Scientist: The target is a bulb-type lectin domain-containing protein from Streptomyces: MHSDRMRITMRAGGDLVISDENGTVRWSSGTTGQNNYATFKADGELVVRSAYQHTLWSSRTGGHTGAKLVIQNDGNVTILSSGDQTLWAAGTQH

The starting binder is a nanobody: DVQLVESGGGLVQAGGSLGLSCAASGTISSNNWMGWYRQAPGKQREMVATSNSRGNGFYADSAKGRFTISRDNAKNTVYLQMNSLKPEDTAVYYCNYIAVTVFDRDSEYWGQGTQVTVSS

Predicted complex (target, then binder):
Amino acid sequence: MHSDRMRITMRAGGDLVISDENGTVRWSSGTTGQNNYATFKADGELVVRSAYQHTLWSSRTGGHTGAKLVIQNDGNVTILSSGDQTLWAAGTQH
Amino acid sequence: DVQLVESGGGLVQAGGSLGLSCAASGTISSNNWMGWYRQAPGKQREMVATSNSRGNGFYADSAKGRFTISRDNAKNTVYLQMNSLKPEDTAVYYCNYIAVTVFDRDSEYWGQGTQVTVSS
Repeated sequence: MHSDRMRITMRAGGDLVISDENGTVRWSSGTTGQNNYATFKADGELVVRSAYQHTLWSSRTGGHTGAKLVIQNDGNVTILSSGDQTLWAAGTQH
Repeated sequence: DVQLVESGGGLVQAGGSLGLSCAASGTISSNNWMGWYRQAPGKQREMVATSNSRGNGFYADSAKGRFTISRDNAKNTVYLQMNSLKPEDTAVYYCNYIAVTVFDRDSEYWGQGTQVTVSS
């Protein structure tokens, strides 16, 4: 079964969410704040930051050059090392 | 890739003013942050001011009321107007660019820095 409708969205209230094809939120960073943003760093770390550049949430996957953020066919969202080892997973498979 | 070119640093007397400029070129995301950081000798780099692509400005406590960040999105350029300068503002000032995306690697870029020296 293929799922191609997972969506990663920064909500206006500052929460990074992963939603399925029906709009159901399946994962949340749990962050609040106006003007929060998310970025995937070159070292493989996914972060949510404030407008003042404070890190509010982190996948804690830094130090992995070549890592990638992947939406899997089963709907999971993962950070994989360059050798395809799972470093972090949202657990959004369904 | 993004390249950043800073200008405007120099030597100024305490109480004076100085304007910094940073032009971004290359593949510029429509949703980005640009900002100014500084590093004095022996200290960690600290945020001074940041601006989102809508032009909202955010300031460290040390900069509030004295510094103004602004940007010209047509030129992909960010400015820092520094007024009422103090000797403790002496530092290398760095321009920063961050693309707001989770799918691109290397979403953050830095300029080479420009020295600001405030003499008493």

How does it sit?

Colleague: Numbering each chain sequentially, the binder's W33, M47 and CDR2 residues, including F58, cover the target's N35, Y37 and A51 to Q53. In CDR3, V102 nestles among the target's I8, A38, T39, L46 and L69, T101 pairs backbones with target F40, and E108 forms a salt bridge with target R49. All structures and outcomes here are predicted, with no binding measurements behind them.

Scientist: Would substituting F58L and S107Y in the binder improve on the start?

Colleague: No, a large predicted setback, with no reliable pose. F58's ring lay against the target's N35, A51 and Y52, and S107 hydrogen-bonded to target T39. Leucine may cover too little or tyrosine may crowd; the pair can't tell us which.

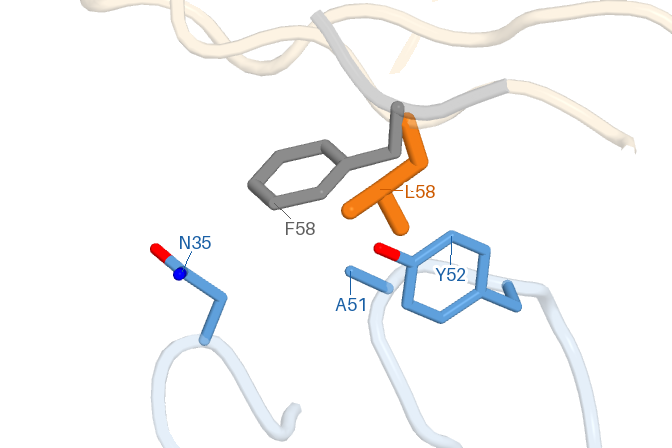
F58L is overlaid on the earlier pose beside target N35, A51 and Y52, with the old side chain gray, the new orange and the target blue. Dashes in these pictures mark polar contacts in a single prediction; the text follows the consensus of the predictions, so the two can differ.

Scientist: How does A99L with R105S compare with the start?

Colleague: It probably matches it, so neither is kept. Position 99 only grazes target T39 either way. Serine 105 sits closer against target F40 and pairs backbones with A42, without evident benefit.

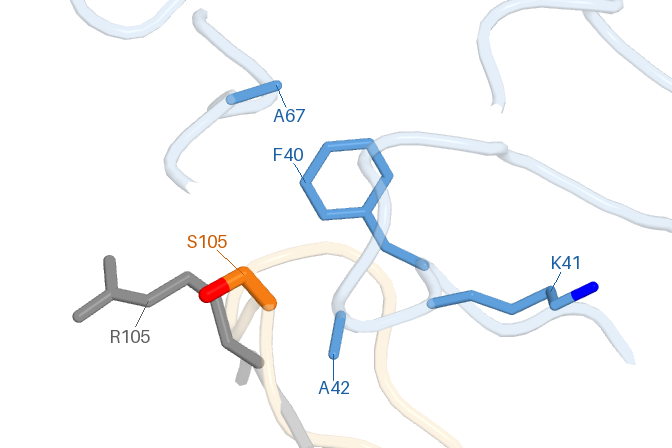
R105S is shown with target F40, K41, A42 and A67.

Scientist: Does T50K favour or disfavour binding?

Colleague: It strongly disfavours predicted binding, leaving no dependable pose. T50 hydrogen-bonded to the backbone of target A51 and touched Q53. A long, charged lysine probably doesn't fit there.

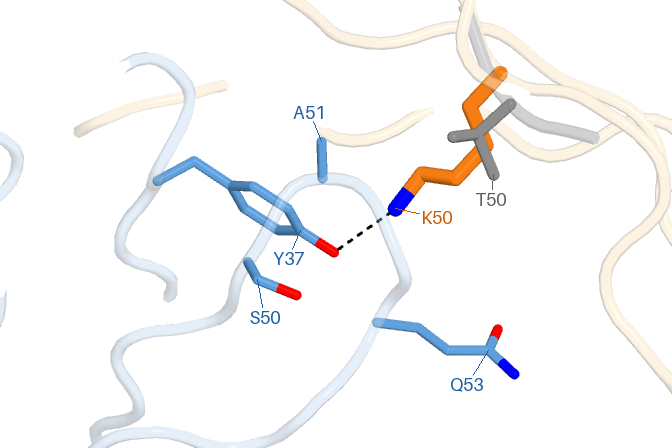
T50K is shown with target Y37, S50, A51 and Q53.

Scientist: Does the T101F variant retain less affinity than the start?

Colleague: Yes, it is predicted to retain less. The ring reaches the target's T9, M10 and L16, but the backbone pairing with F40 goes, and binder V102 loses target I8 and A38. The bulk seems to displace the loop.

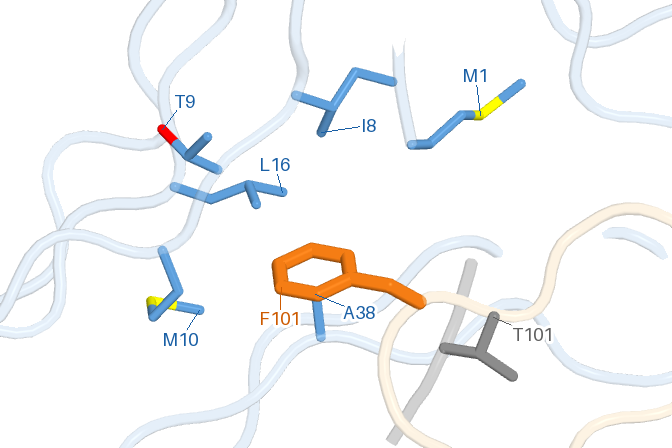
T101F is shown with target I8, T9, M10, L16 and A38.

Scientist: True or false: the F103Y variant binds less tightly than the start.

Colleague: False; it is predicted to bind more tightly and becomes the best design so far. Phenylalanine only brushed the target's I8 and I71, whereas tyrosine rests against I8. Binder R105 also settles onto target F40, though R54 loses its hydrogen bond to target N35. The added hydroxyl may help seat the ring.

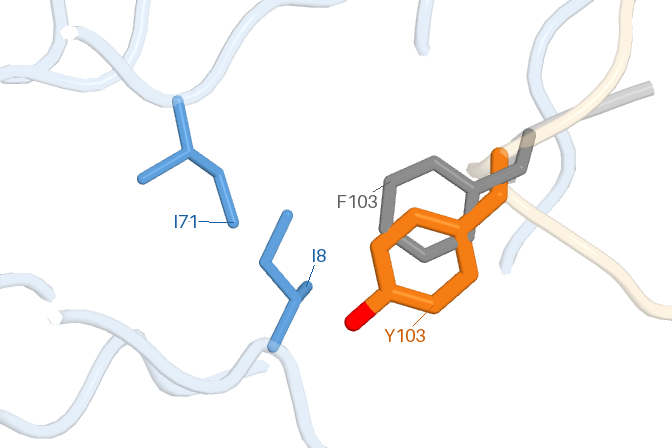
F103Y is shown with target I8 and I71.

Scientist: Would adding V102S and R105F improve on that?

Colleague: No, a large predicted setback, without a credible pose. V102 filled a mostly hydrophobic pocket, while R105 touched target F40 and hydrogen-bonded to A67's backbone. I suspect small, polar serine fills that pocket poorly, but neither substitution is isolated.

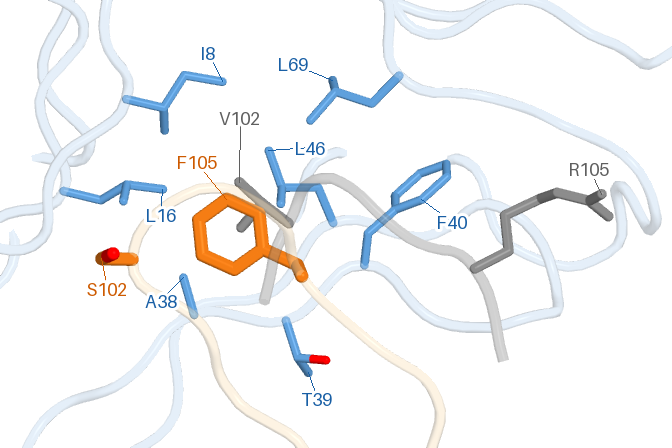
V102S and R105F are overlaid on the earlier pose, with target I8, A38, F40, L46 and L69.

Scientist: How does T101F with R105M compare with the best design so far?

Colleague: It probably underperforms by a wide margin. F101 gives up threonine's backbone bonds to target T39 and F40 and enters the pocket, where binder V102 loses target I8, A38 and T39. M105 makes no lasting contact. The ring may be competing with valine, though both substitutions could contribute.

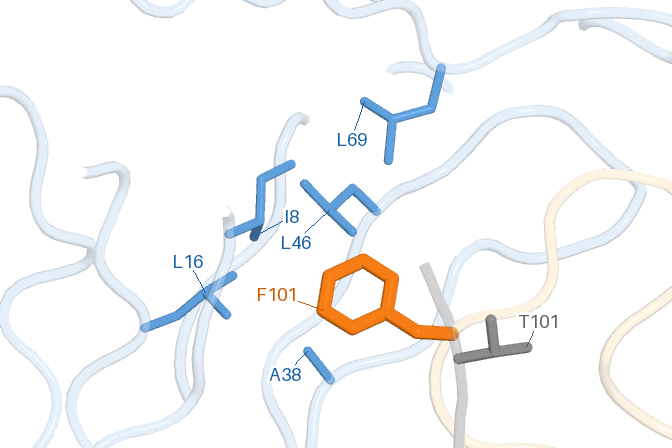
T101F is shown with target I8, L16, A38, L46 and L69.

Scientist: Does A99I with Y103G favour binding?

Colleague: It disfavours it in the predictions. Isoleucine keeps alanine's backbone bond to target T39, but glycine loses tyrosine's contact with I8, and binder V102 slips from target A38 and T39. Removing the ring may loosen the loop, although A99I could share the blame.

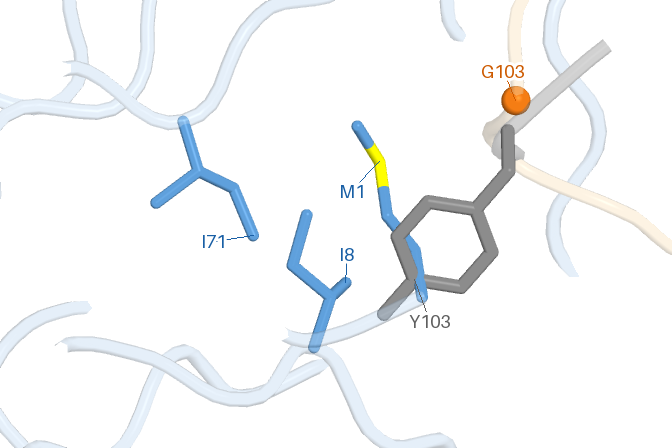
Y103G is shown with target M1, I8 and I71.

Scientist: Does the D106S variant retain less affinity than the best design so far?

Colleague: No, it is predicted to hold more, and is carried forward alongside Y103. Aspartate simply rested on target A42; serine touches T39 and pairs backbones with F40 and A42. A small, neutral residue may let the main chains approach, apparently outweighing lost contacts at binder I98, T101 and V102.

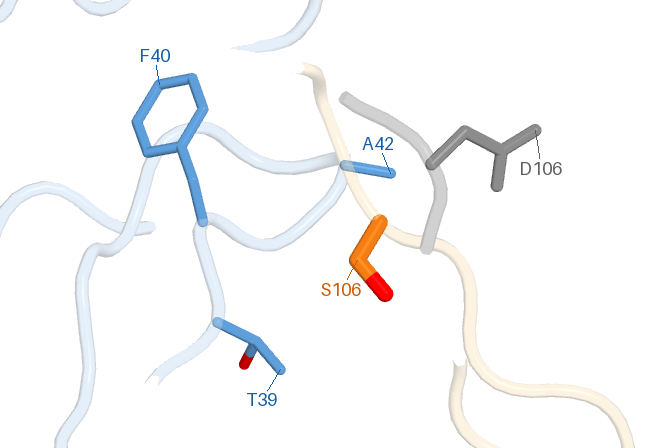
D106S is shown with target T39, F40 and A42.

Scientist: True or false: adding F58M and Y103F weakens binding.

Colleague: True, predicted binding is much weaker. Methionine keeps the target's A51 and Y52 but loses N35. In the best design so far, Y103 touches target H2, I8 and I71 and hydrogen-bonds to I8's backbone; phenylalanine reaches only M1. Either loss could matter.

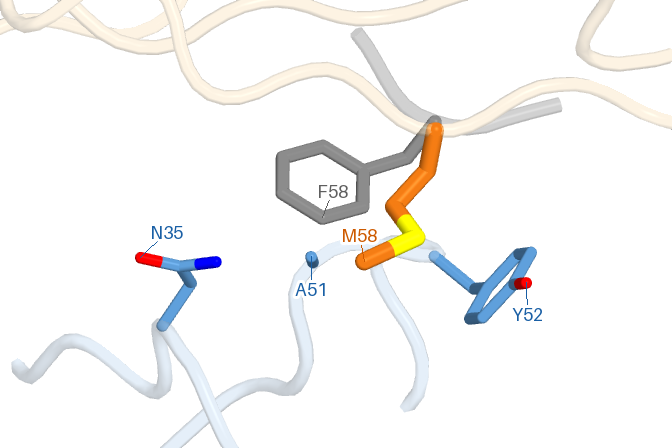
F58M is shown with target N35, A51 and Y52.

Scientist: Would Y103Q alone be an improvement?

Colleague: No, a predicted setback. Glutamine trades tyrosine's contacts for target M1, and binder V102 loses target L46. Hydrogen-bonding ability alone seems insufficient, perhaps because a rigid ring is needed to position the polar group.

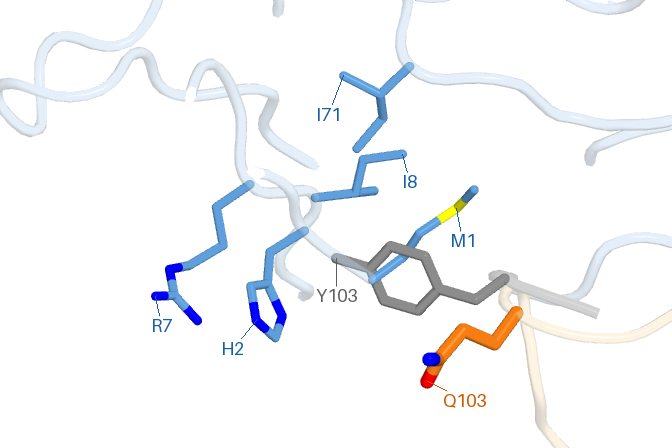
Y103Q is shown with target M1, H2, R7, I8 and I71.

Scientist: How does T50V with S107P compare?

Colleague: It probably outperforms the best design so far, and both are kept. Valine stays against target Q53 but gives up threonine's bond to A51. Serine 107 had no stable contact by now, and proline merely skims target A42. The contacts don't explain the gain; proline might stiffen CDR3, but neither substitution can claim the credit.

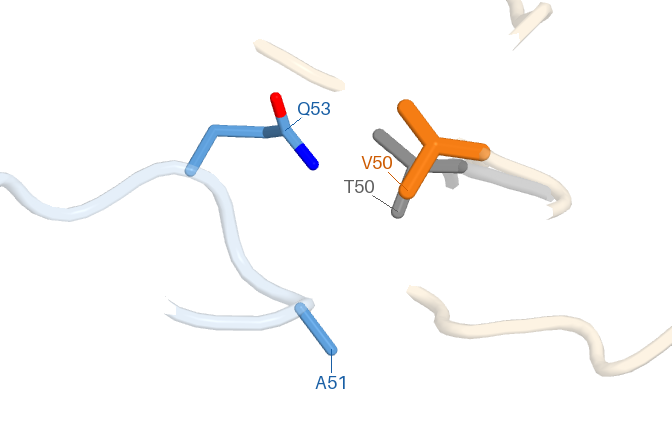
T50V is shown with target A51 and Q53.

Scientist: Does D104Y favour or disfavour binding?

Colleague: Neither, by prediction, so D104 stays. Both residues hardly reach target F40, which may be why swapping a charge for a ring matters so little.

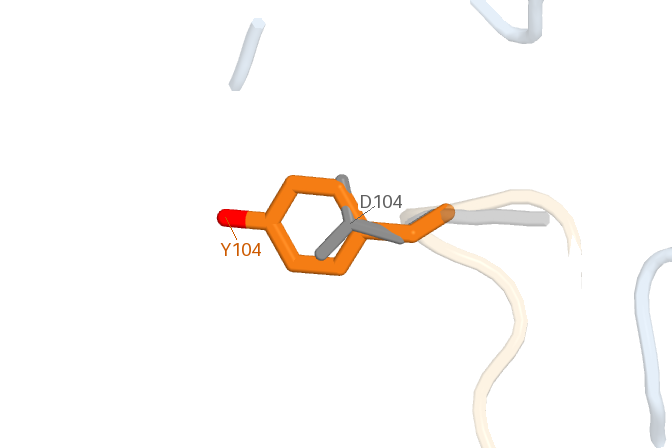
D104Y is shown, with no target residue close enough to draw.

Scientist: Does the Y59L variant retain less affinity?

Colleague: No, its expected affinity is about the same, and Y59 stays. Either side chain only grazes target Y52, so this position seems peripheral.

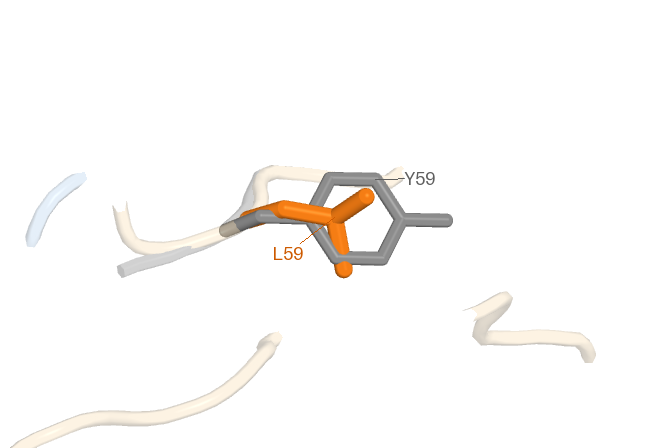
Y59L is shown, with no target residue near enough to include.

Scientist: True or false: the variant with F58M alone binds less tightly than the best design so far.

Colleague: True, far less tightly in the model. Methionine again holds target A51 and Y52 but loses N35, and binder N56 picking up that residue doesn't compensate. A broad, flat ring probably spans this patch better than a flexible chain.

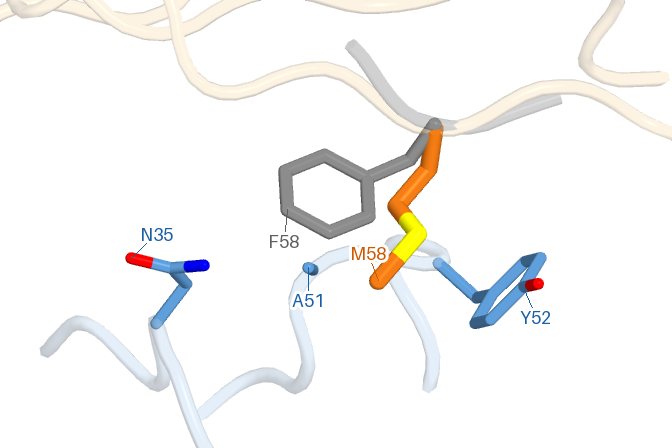
F58M is shown beside target N35, A51 and Y52.

Scientist: Would switching to R105P be an improvement?

Colleague: No, it's predicted to be a lateral change, so arginine stays. Proline keeps target F40 but drops A42, G66 and the bond to A67, while binder S106 regains backbone pairing with target A42. Arginine's extra contacts look dispensable or easily offset.

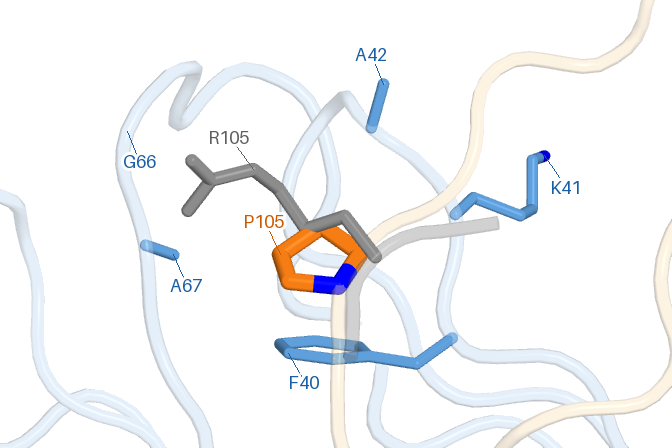
R105P is shown with target F40, K41, A42, G66 and A67.

Scientist: How does Y103F alone compare with the best design so far?

Colleague: It probably underperforms. Tyrosine lay against target H2 and I8 with hydrogen bonds to both; phenylalanine touches only M1, and binder V102 loses target I8. Only the hydroxyl differs, so it likely anchors the ring through I8's backbone.

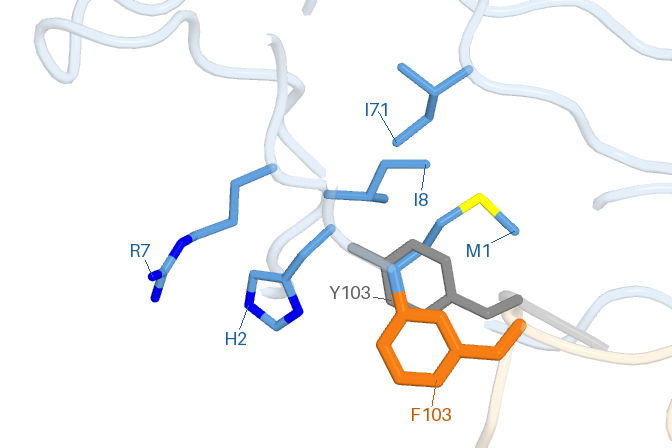
Y103F is shown with target M1, H2, R7, I8 and I71.

Scientist: Which design is best overall?

Colleague: The one carrying T50V, F103Y, D106S and S107P, predicted to bind far better than the start, with a confidently modelled interface: DVQLVESGGGLVQAGGSLGLSCAASGTISSNNWMGWYRQAPGKQREMVAVSNSRGNGFYADSAKGRFTISRDNAKNTVYLQMNSLKPEDTAVYYCNYIAVTVYDRSPEYWGQGTQVTVSS

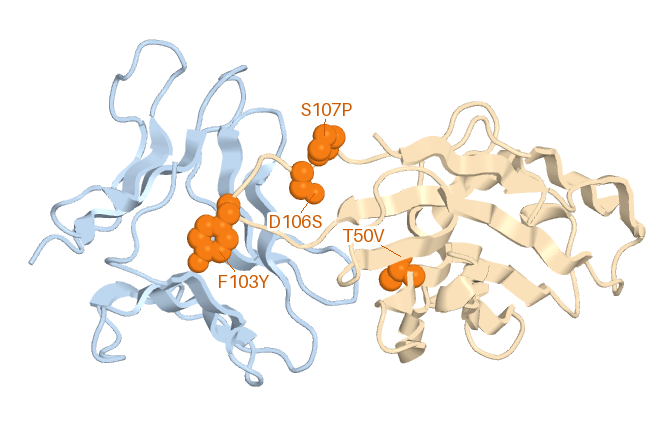
The final complex is shown with the target pale blue, the binder pale orange and the substituted side chains as orange spheres.

Scientist: What does this target want from a binder?

Colleague: The predictions favour phenylalanine at binder position 58, spanning the target's N35, A51 and Y52, and tyrosine at 103, offering both ring and hydroxyl around target I8. They favour compact threonine at 101 and serine at 106, whose backbones pair with target F40, and the valine and proline combination at 50 and 107. Hydrophobic V102 fills the pocket by target I8, A38 and L46, though it is never varied alone. The binder's W33, M47, N52, V100 and E108 also hold the interface but are untested.

Positions 59, 104 and 105 tolerate some change without predicted gain. Avoid lysine at 50, methionine at 58, a bulky ring at 101, and stripping either the ring or the hydroxyl from 103.